The target is the Holliday junction branch migration complex subunit RuvA from Rhodospirillum centenum.

Target sequence: MIAKLTGLLDSTGLDWAIVDVGGVGYLVSASARTLRRLAAPGEAVSLLTEMWVSEDNIQLFGFADTEERDWFRLLTTVQGVGARVALNLLSALSPAELTNSIAAQDRTALCQADGVGPKLAARILNELKEKVASFGAPAPAAATAGKGGAAPAGPAGAVADAVSALVNLGYRRVEAFTAVNAVAQRLGPEAGVSDLIRAGLKELSP

Starting nanobody, numbered sequentially along the chain: QVQLVESGGGLVQVGGSLRLSCVVSGSIFFGSSVGWYRQAPGKRREMVADITMLGETNYAGSVKGRFTISRDNAKKTSYLQMNNVKPEDTGVYYCRLRTDSEYWGQGTQVTVSS

This is the structural model for those sequences.
């Protein structure tokens, strides 16, 4: 498995670069954001990589940092999001912008990416919302259905539960998310779900 | 705005244990990587441990096997469990959050005494 390339930049295109490592040219696909950060041809370059191997093909994908690589991995778990669409998303949105767009459920932000229509944007937001809005999942081997925690996707802290409660009461998720986070900062980490809901409702009242 | 608050520092005996916490306020914890760094007097700040968005960990050779970094996305908190501490572990420990930007806490003092 090739996980990193360090060498000299040979050439670039709109969605690819060739990295020369000791006389071997490696073709990597990358986001436009990552490609714009590369130095001039002949200069040193270092990229994190992801390698996909099929019966007939070997593809390398290049990333500027671990955040971009981890977003590529996460995005490609969504049905309908292949490598091209994931790189298009990373070209249109930075890792922080992706995080904020999913937290705020901003479909319009995702639709900026080529290949992402309203249907696919909604699917991305739905499948990834739990990972962004809440929960630090314990190690996967520790999570079980019988533990008495919340659903496996959201065993999360009080913030996630409070946001869900406000959405169930009819508030838009962005408003609920913003209010609960503001309240959680004020009340501190020991605030319970009930306190967050109560204070969150006050934050949302005209 | 993103703020990082470290806690859990203090005095600990050689061979003892201490757990540091870094609580992040703001909206970007999930999509970030978190690192713990330390600085002894007169020395440069050095990496101790880091943990990526998806939970992949890296450690400095001097602490590998003794320290454990973890993260709890629901609580927006990273932990550094320090076991079997040594005098050379003394210093100010800083939490670092990285996304598009880099954010640092104010630091927490850890002092290892014999």
């Amino acid at each position: 498995m090739i996980a990193k390339l360090t060498g000299l930049l040979d050439s670039t295109g709109l969605d690819w670069a060739i990295v020369d490592v000791g006389g071997v040219g490696y073709l990597v696909s990358a986001s436009a954001r990552t490609l714009r950060r590369l130095a001039a041809p002949g200069e040193a370059v270092s990229l994190l990589t992801e390698m996909w191997v099929s019966e007939d093909n070997i593809q390398l994908f290049g990333f500027a940092d671990t955040e971009e690589r981890d977003w590529f991995r996460l995005l490609t778990t969504v049905q309908g999001v292949g490598a091209r669409v994931a790189l298009n998303l990373l070209s249109a949105l930075s890792p922080a912008e992706l995080t904020n767009s999913i937290a705020a459920q901003d479909r319009t932000a995702l639709c900026q990416a080529d290949g992402v229509g309203p249907k696919l944007a909604a699917r991305i937001l739905n499948e990834l919302k739990e990972k962004v809005a809440s929960f630090g999942a314990p190690a996967p081997a520790a999570a079980t259905a019988g533990k008495g925690g919340a659903a496996p996707a959201g065993p999360a802290g009080a913030v996630a539960d409070a946001v869900s409660a406000l959405v169930n009461l009819g508030y838009r998720r962005v408003e609920a998310f913003t209010a609960v986070n503001a309240v959680a900062q004020r009340l501190g980490p020991e605030a319970g779900v009930s306190d967050l809901i109560r204070a969150g409702l006050k934050e949302l009242s005209p | 705005q993103v703020q990082l608050v470290e806690s859990g520092g203090g005095l600990v005996q050689v061979g003892g244990s201490l757990r540091l916490s870094c609580v992040v306020s703001g909206s970007i914890f999930f999509g970030s990587s978190v690192g713990w760094y330390r600085q002894a007097p007169g020395k440069r700040r050095e990496m101790v441990a880091d943990i990526t968005m998806l939970g992949e960990t890296n450690y400095a050779g001097s602490v590998k096997g003794r320290f454990t970094i973890s993260r709890d996305n629901a609580k927006k908190t990273s932990y550094l469990q320090m076991n079997n501490v040594k005098p050379e572990d003394t210093g100010v420990y800083y939490c670092r959050l990285r996304t598009d930007s880099e954010y640092w806490g104010q630091g927490t003092q850890v002092t290892v005494s014999s």

All structures and binding effects here are inferred by computation rather than observed.

The first design changes T to I at position 99 and D to N at position 100, in the binder's CDR3. The threonine has no steady partner, while D100 hydrogen-bonds to target S94 and the A96 backbone. The predicted verdict: strongly destabilizing for binding. No reliable pose emerges, and this pair alone can't tell us which mutation is responsible.

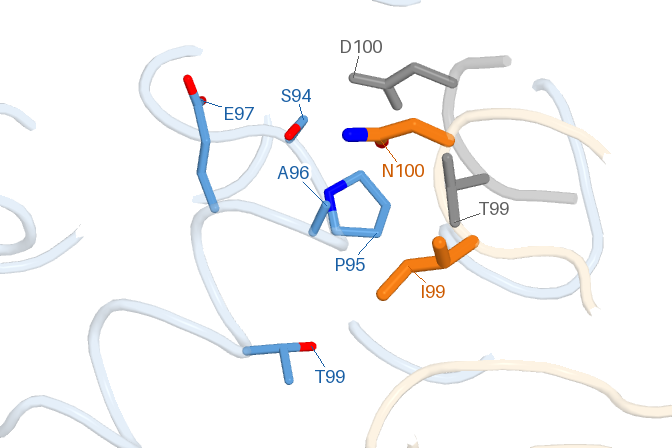
T to I at position 99 and D to N at position 100 near target S94 and A96, with old side chains gray, new ones orange and target residues blue. In every panel, a dashed line is a polar contact in that particular model; a bond that most other predictions lack is treated as absent in the text.

Next comes L to P at position 54 in CDR2, where leucine rests against target D70 and hydrogen-bonds to it through the backbone. This variant will presumably bind far more weakly than the parent sequence, meaning the best design so far. Its placement is uncertain, but proline's missing amide hydrogen and rigid ring plausibly spoil the local fit.

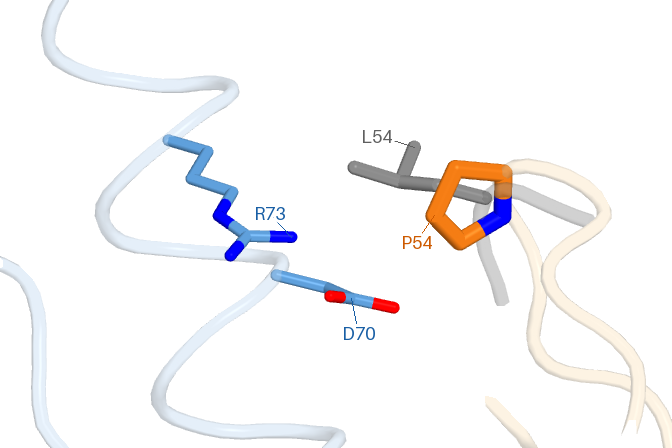
L to P at position 54, overlaid on the parent pose beside target D70 and R73.

Another design pairs F to W at position 30 with D to Y at position 100. In CDR1, F30 nestles among target W71, L74, K131 and V132, while D100 holds target S94 and A96. With both mutations, modelled binding appears greatly diminished. No convincing complex forms. Either larger ring could crowd its site.

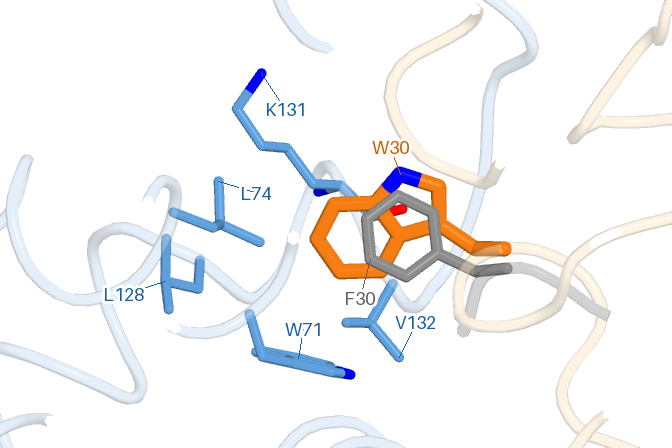
F to W at position 30, overlaid on the parent pose among target W71, L74 and V132.

Now take L to D at position 54, replacing the leucine against target D70. The computed verdict is heavily destabilizing. There is no dependable pose to inspect, but trading a fitted nonpolar side chain for a carboxylate beside D70 probably brings repulsion.

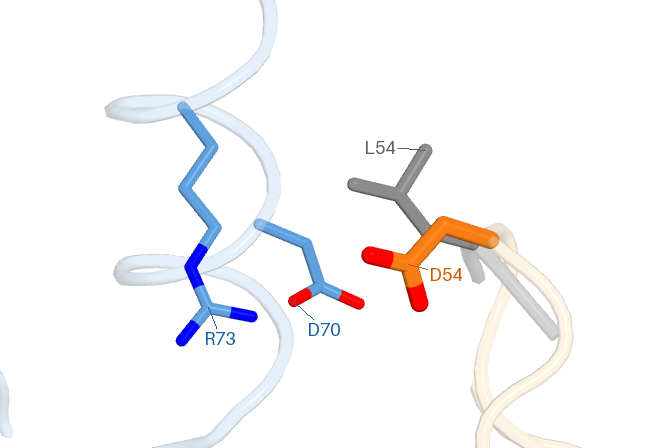
L to D at position 54, overlaid on the parent pose beside target D70 and R73.

In CDR1, I to L at position 28 alters a residue touching target N100. This variant is expected to bind more strongly than the parent sequence, and it is carried forward. L28 lies against target A96 and T99, while binder S27 gains a hydrogen bond to target N100 and binder L54 reaches target R73. Moving the side-chain branch outward seems to suit this helical surface.

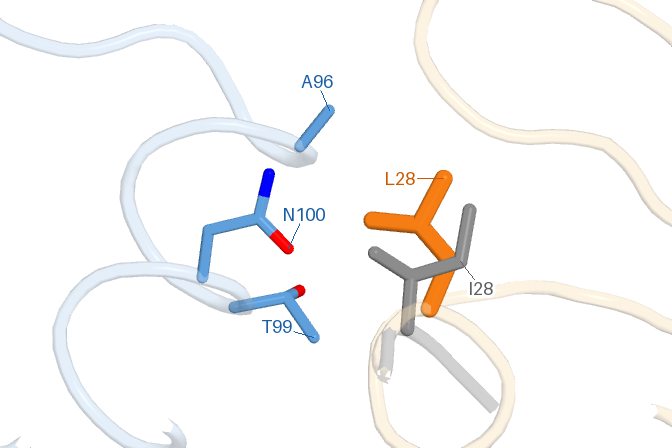
I to L at position 28 near target A96, T99 and N100.

From that parent, L to F at position 28 replaces the leucine on target A96 and T99. With phenylalanine, predicted binding falls sharply. The ring meets target N100 and P138 instead, and the contacts just gained by S27 and L54 disappear. It is probably too bulky for leucine's spot.

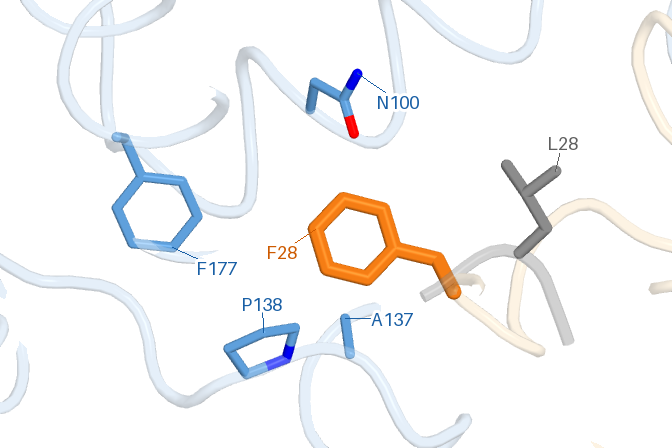
L to F at position 28 near target N100 and P138.

The next mutation is L to I at position 54, where leucine touches target D70 and R73. The prediction is severe destabilization. The binder shifts, and I54 still touches D70 but loses both R73 and the backbone hydrogen bond. Leucine's shape seems to matter beyond its hydrophobicity.

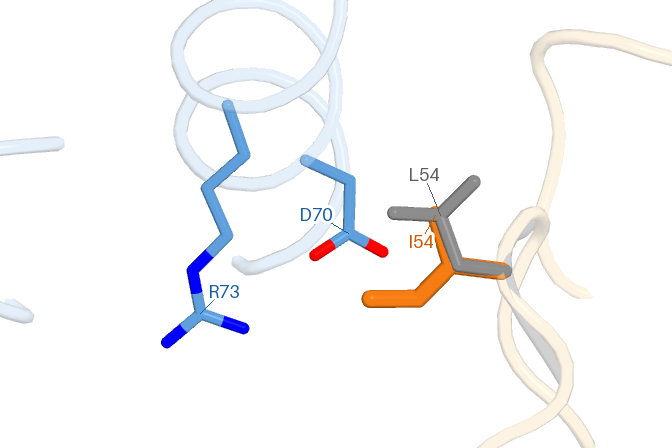
L to I at position 54 beside target D70 and R73.

One residue over, M to Y at position 53 replaces a methionine lying across target D70, W71 and L74. This design will presumably bind much more weakly than the parent sequence. It can't be placed reliably, perhaps because a rigid ring won't fit where a flexible chain does.

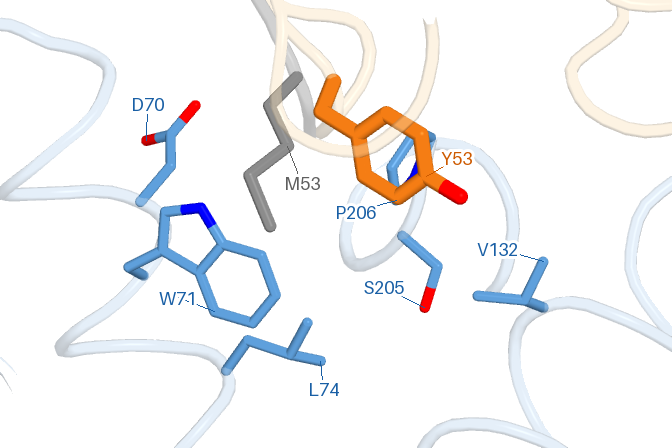
M to Y at position 53, overlaid on the parent pose near target D70, W71 and L74.

Then L to S at position 28 comes with T to R at position 52. L28 covers target A96 and T99, and T52 touches target T66 and hydrogen-bonds to D70. With these present, computed binding looks far poorer, and the pose is unresolved. Lost nonpolar contact, arginine's bulk or both could be responsible.

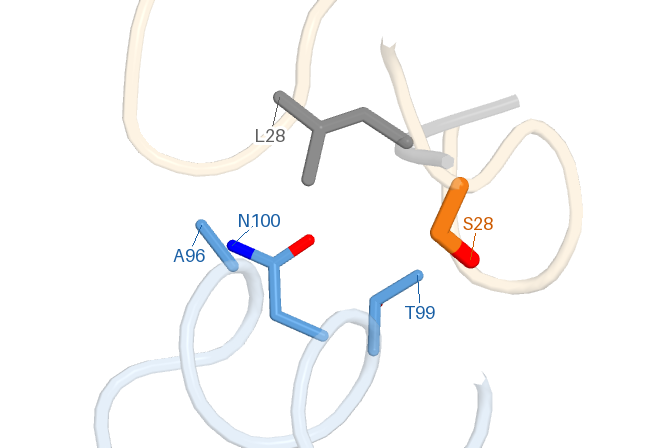
L to S at position 28, overlaid on the parent pose near target A96, T99 and N100.

Here is T to I at position 99 alone. In the current parent sequence, this threonine hydrogen-bonds to the backbone of target A96. The predicted verdict is stabilizing, so I99 joins L28. The binder repositions, with isoleucine against target P95 and A96, a nonpolar patch that likely suits it. This casts suspicion on the asparagine in the first design, although that design also lacks L28.

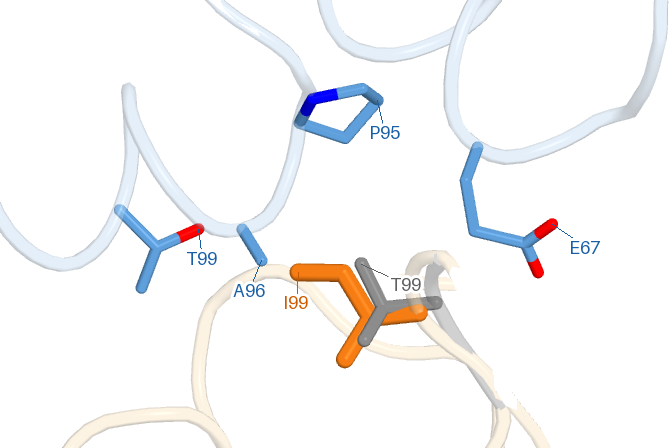
T to I at binder position 99 near target P95 and A96.

With M to I at position 53, we return to the methionine on target D70, W71 and L74. Binding is expected to be about level with the parent sequence, which keeps M53. Isoleucine retains D70 and W71 but not L74. The binder's G31 backbone gains a hydrogen bond to target W71, while its E56 loses a salt bridge to target R69, so the changes may cancel.

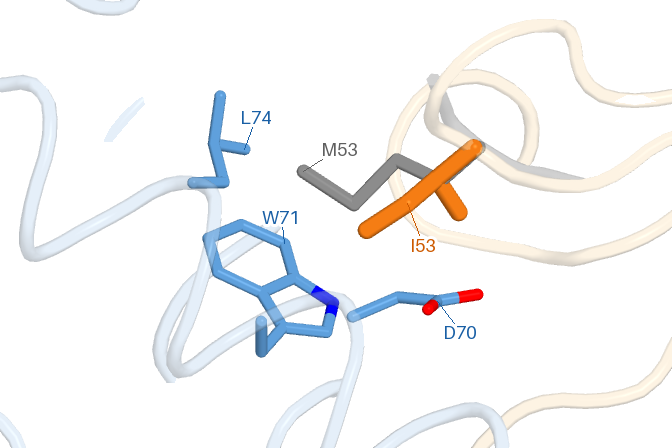
M to I at position 53 near target D70, W71 and L74.

Now combine S to I at position 27 with L to I at position 54. S27 hydrogen-bonds to target N100, and L54 leans on target D70 and R73. With this pair, modelled binding appears much reduced. I27 finds no steady partner, and I54 moves to target F135. Binder L28 trades target A96 for N100, F30 leaves target W71, and E56 approaches the like-charged target D70. Isoleucine at 54 fares badly alone, so the cost at 27 is unclear.

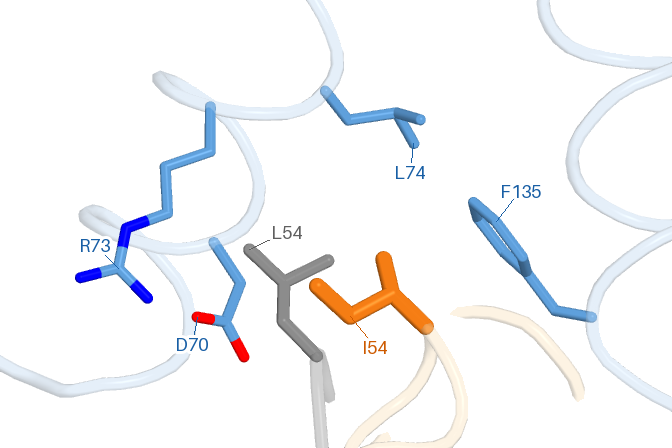
L to I at position 54 with target D70, R73 and F135.

The following design makes S to T at position 33 and R to K at position 98. Both old residues engage target E67, serine by a hydrogen bond and arginine by a salt bridge. The computed verdict is stabilizing, and both mutations enter the parent sequence. T33 keeps the hydrogen bond, while K98 pairs with target D65 as well as E67. That added charge pairing may help, but neither mutation is tested alone.

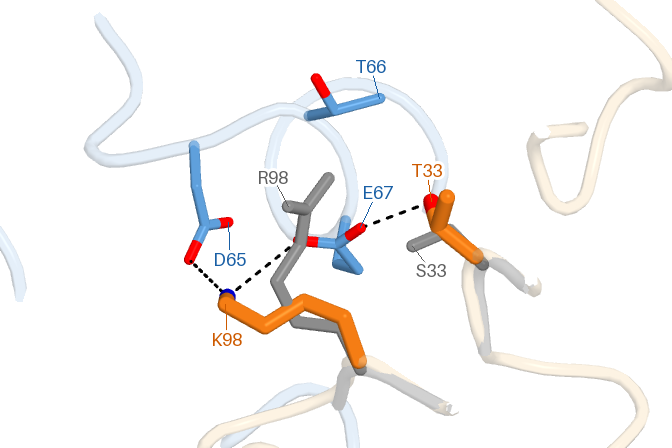
S to T at position 33 and R to K at position 98 near target D65 and E67.

Next are S to N at position 27 and D to K at position 100. The serine hydrogen-bonds to target N100, the aspartate to target S94 and A96. This variant will presumably bind far less well than the parent sequence. No trustworthy pose results. Lysine can't accept hydrogen bonds as aspartate does, a plausible cause, though N27 may contribute.

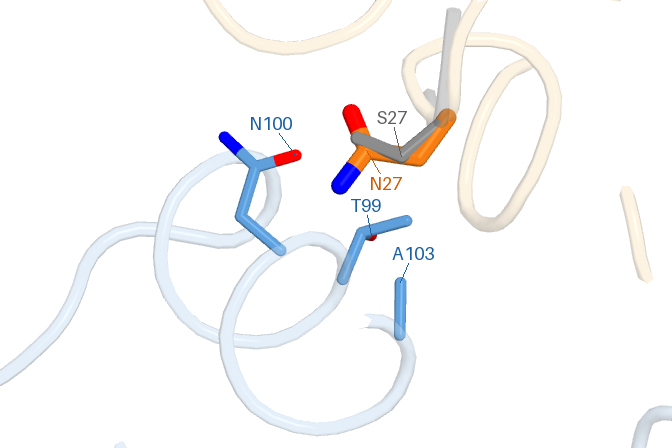
S to N at position 27, overlaid on the parent pose near target T99, N100 and A103.

In CDR2, E to V at position 56 replaces a glutamate now salt-bridged to target R69 and R73. With valine there, predicted binding drops steeply. The binder has no clear placement, probably because a short, neutral side chain can't pair with those arginines.

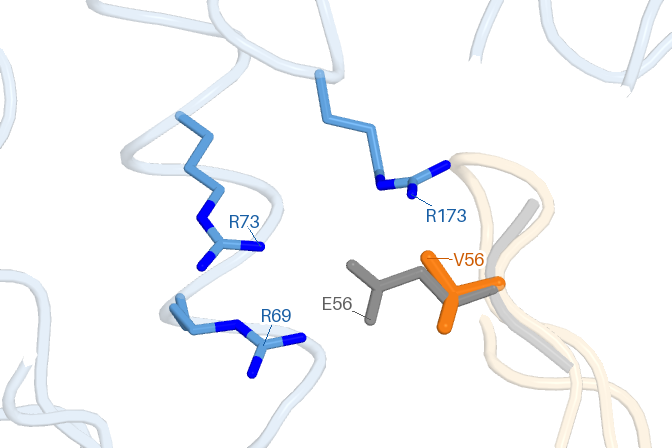
E to V at position 56, overlaid on the parent pose near target R69 and R73.

Consider L to D at position 28, again changing the leucine on target A96 and T99. The modelled verdict is strongly destabilizing. The binder shifts and D28 keeps only target T99, while F30 leaves target I102 for L74 and F135. A carboxylate seems a poor substitute for leucine's nonpolar fit.

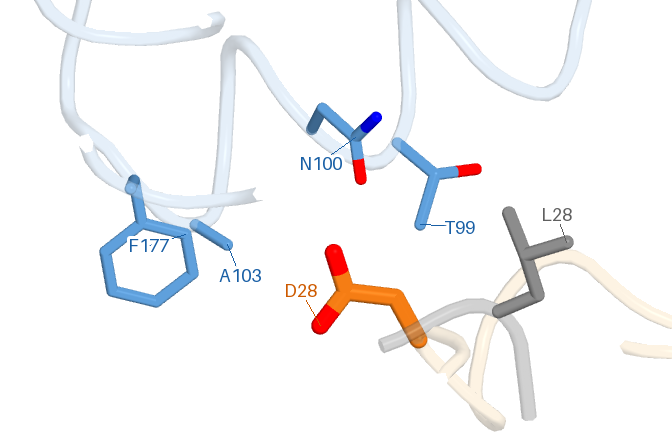
L to D at position 28 near target T99, N100 and A103.

The best design overall carries I to L at position 28, S to T at position 33, R to K at position 98 and T to I at position 99. It is predicted to bind far better than the starting nanobody, with a confidently modelled interface.

Final sequence: QVQLVESGGGLVQVGGSLRLSCVVSGSLFFGSTVGWYRQAPGKRREMVADITMLGETNYAGSVKGRFTISRDNAKKTSYLQMNNVKPEDTGVYYCRLKIDSEYWGQGTQVTVSS

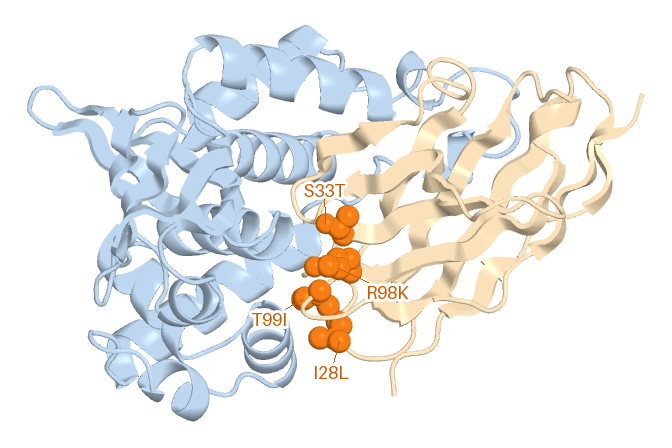
The whole final complex, with the target pale blue, the binder pale orange and the mutated side chains as orange spheres.

For this target, the predictions favor closely fitted nonpolar side chains on its helices. That means leucine at binder position 28 against target A96 and T99, isoleucine at 99 against target P95 and A96, and leucine at 54 against target D70 and R73. Binder F30 sits among target W71, T99, I102 and V132, and position 53 accepts methionine or isoleucine beside target W71.

Around these, the predictions favor matched polar partners: binder E56 for target R69 and R73, binder T33 and K98 together for the target's acidic D65 and E67 patch, binder D100 for target S94 and the A96 backbone, and binder S27 for target N100.

They argue against aromatic rings at 28 or 53, aspartate at 28 or 54, proline or even isoleucine at 54, and removing the charge at 56. Every design replacing binder S27, F30, T52 or D100 also fares much worse, but each carries a second mutation, so those warnings are less certain.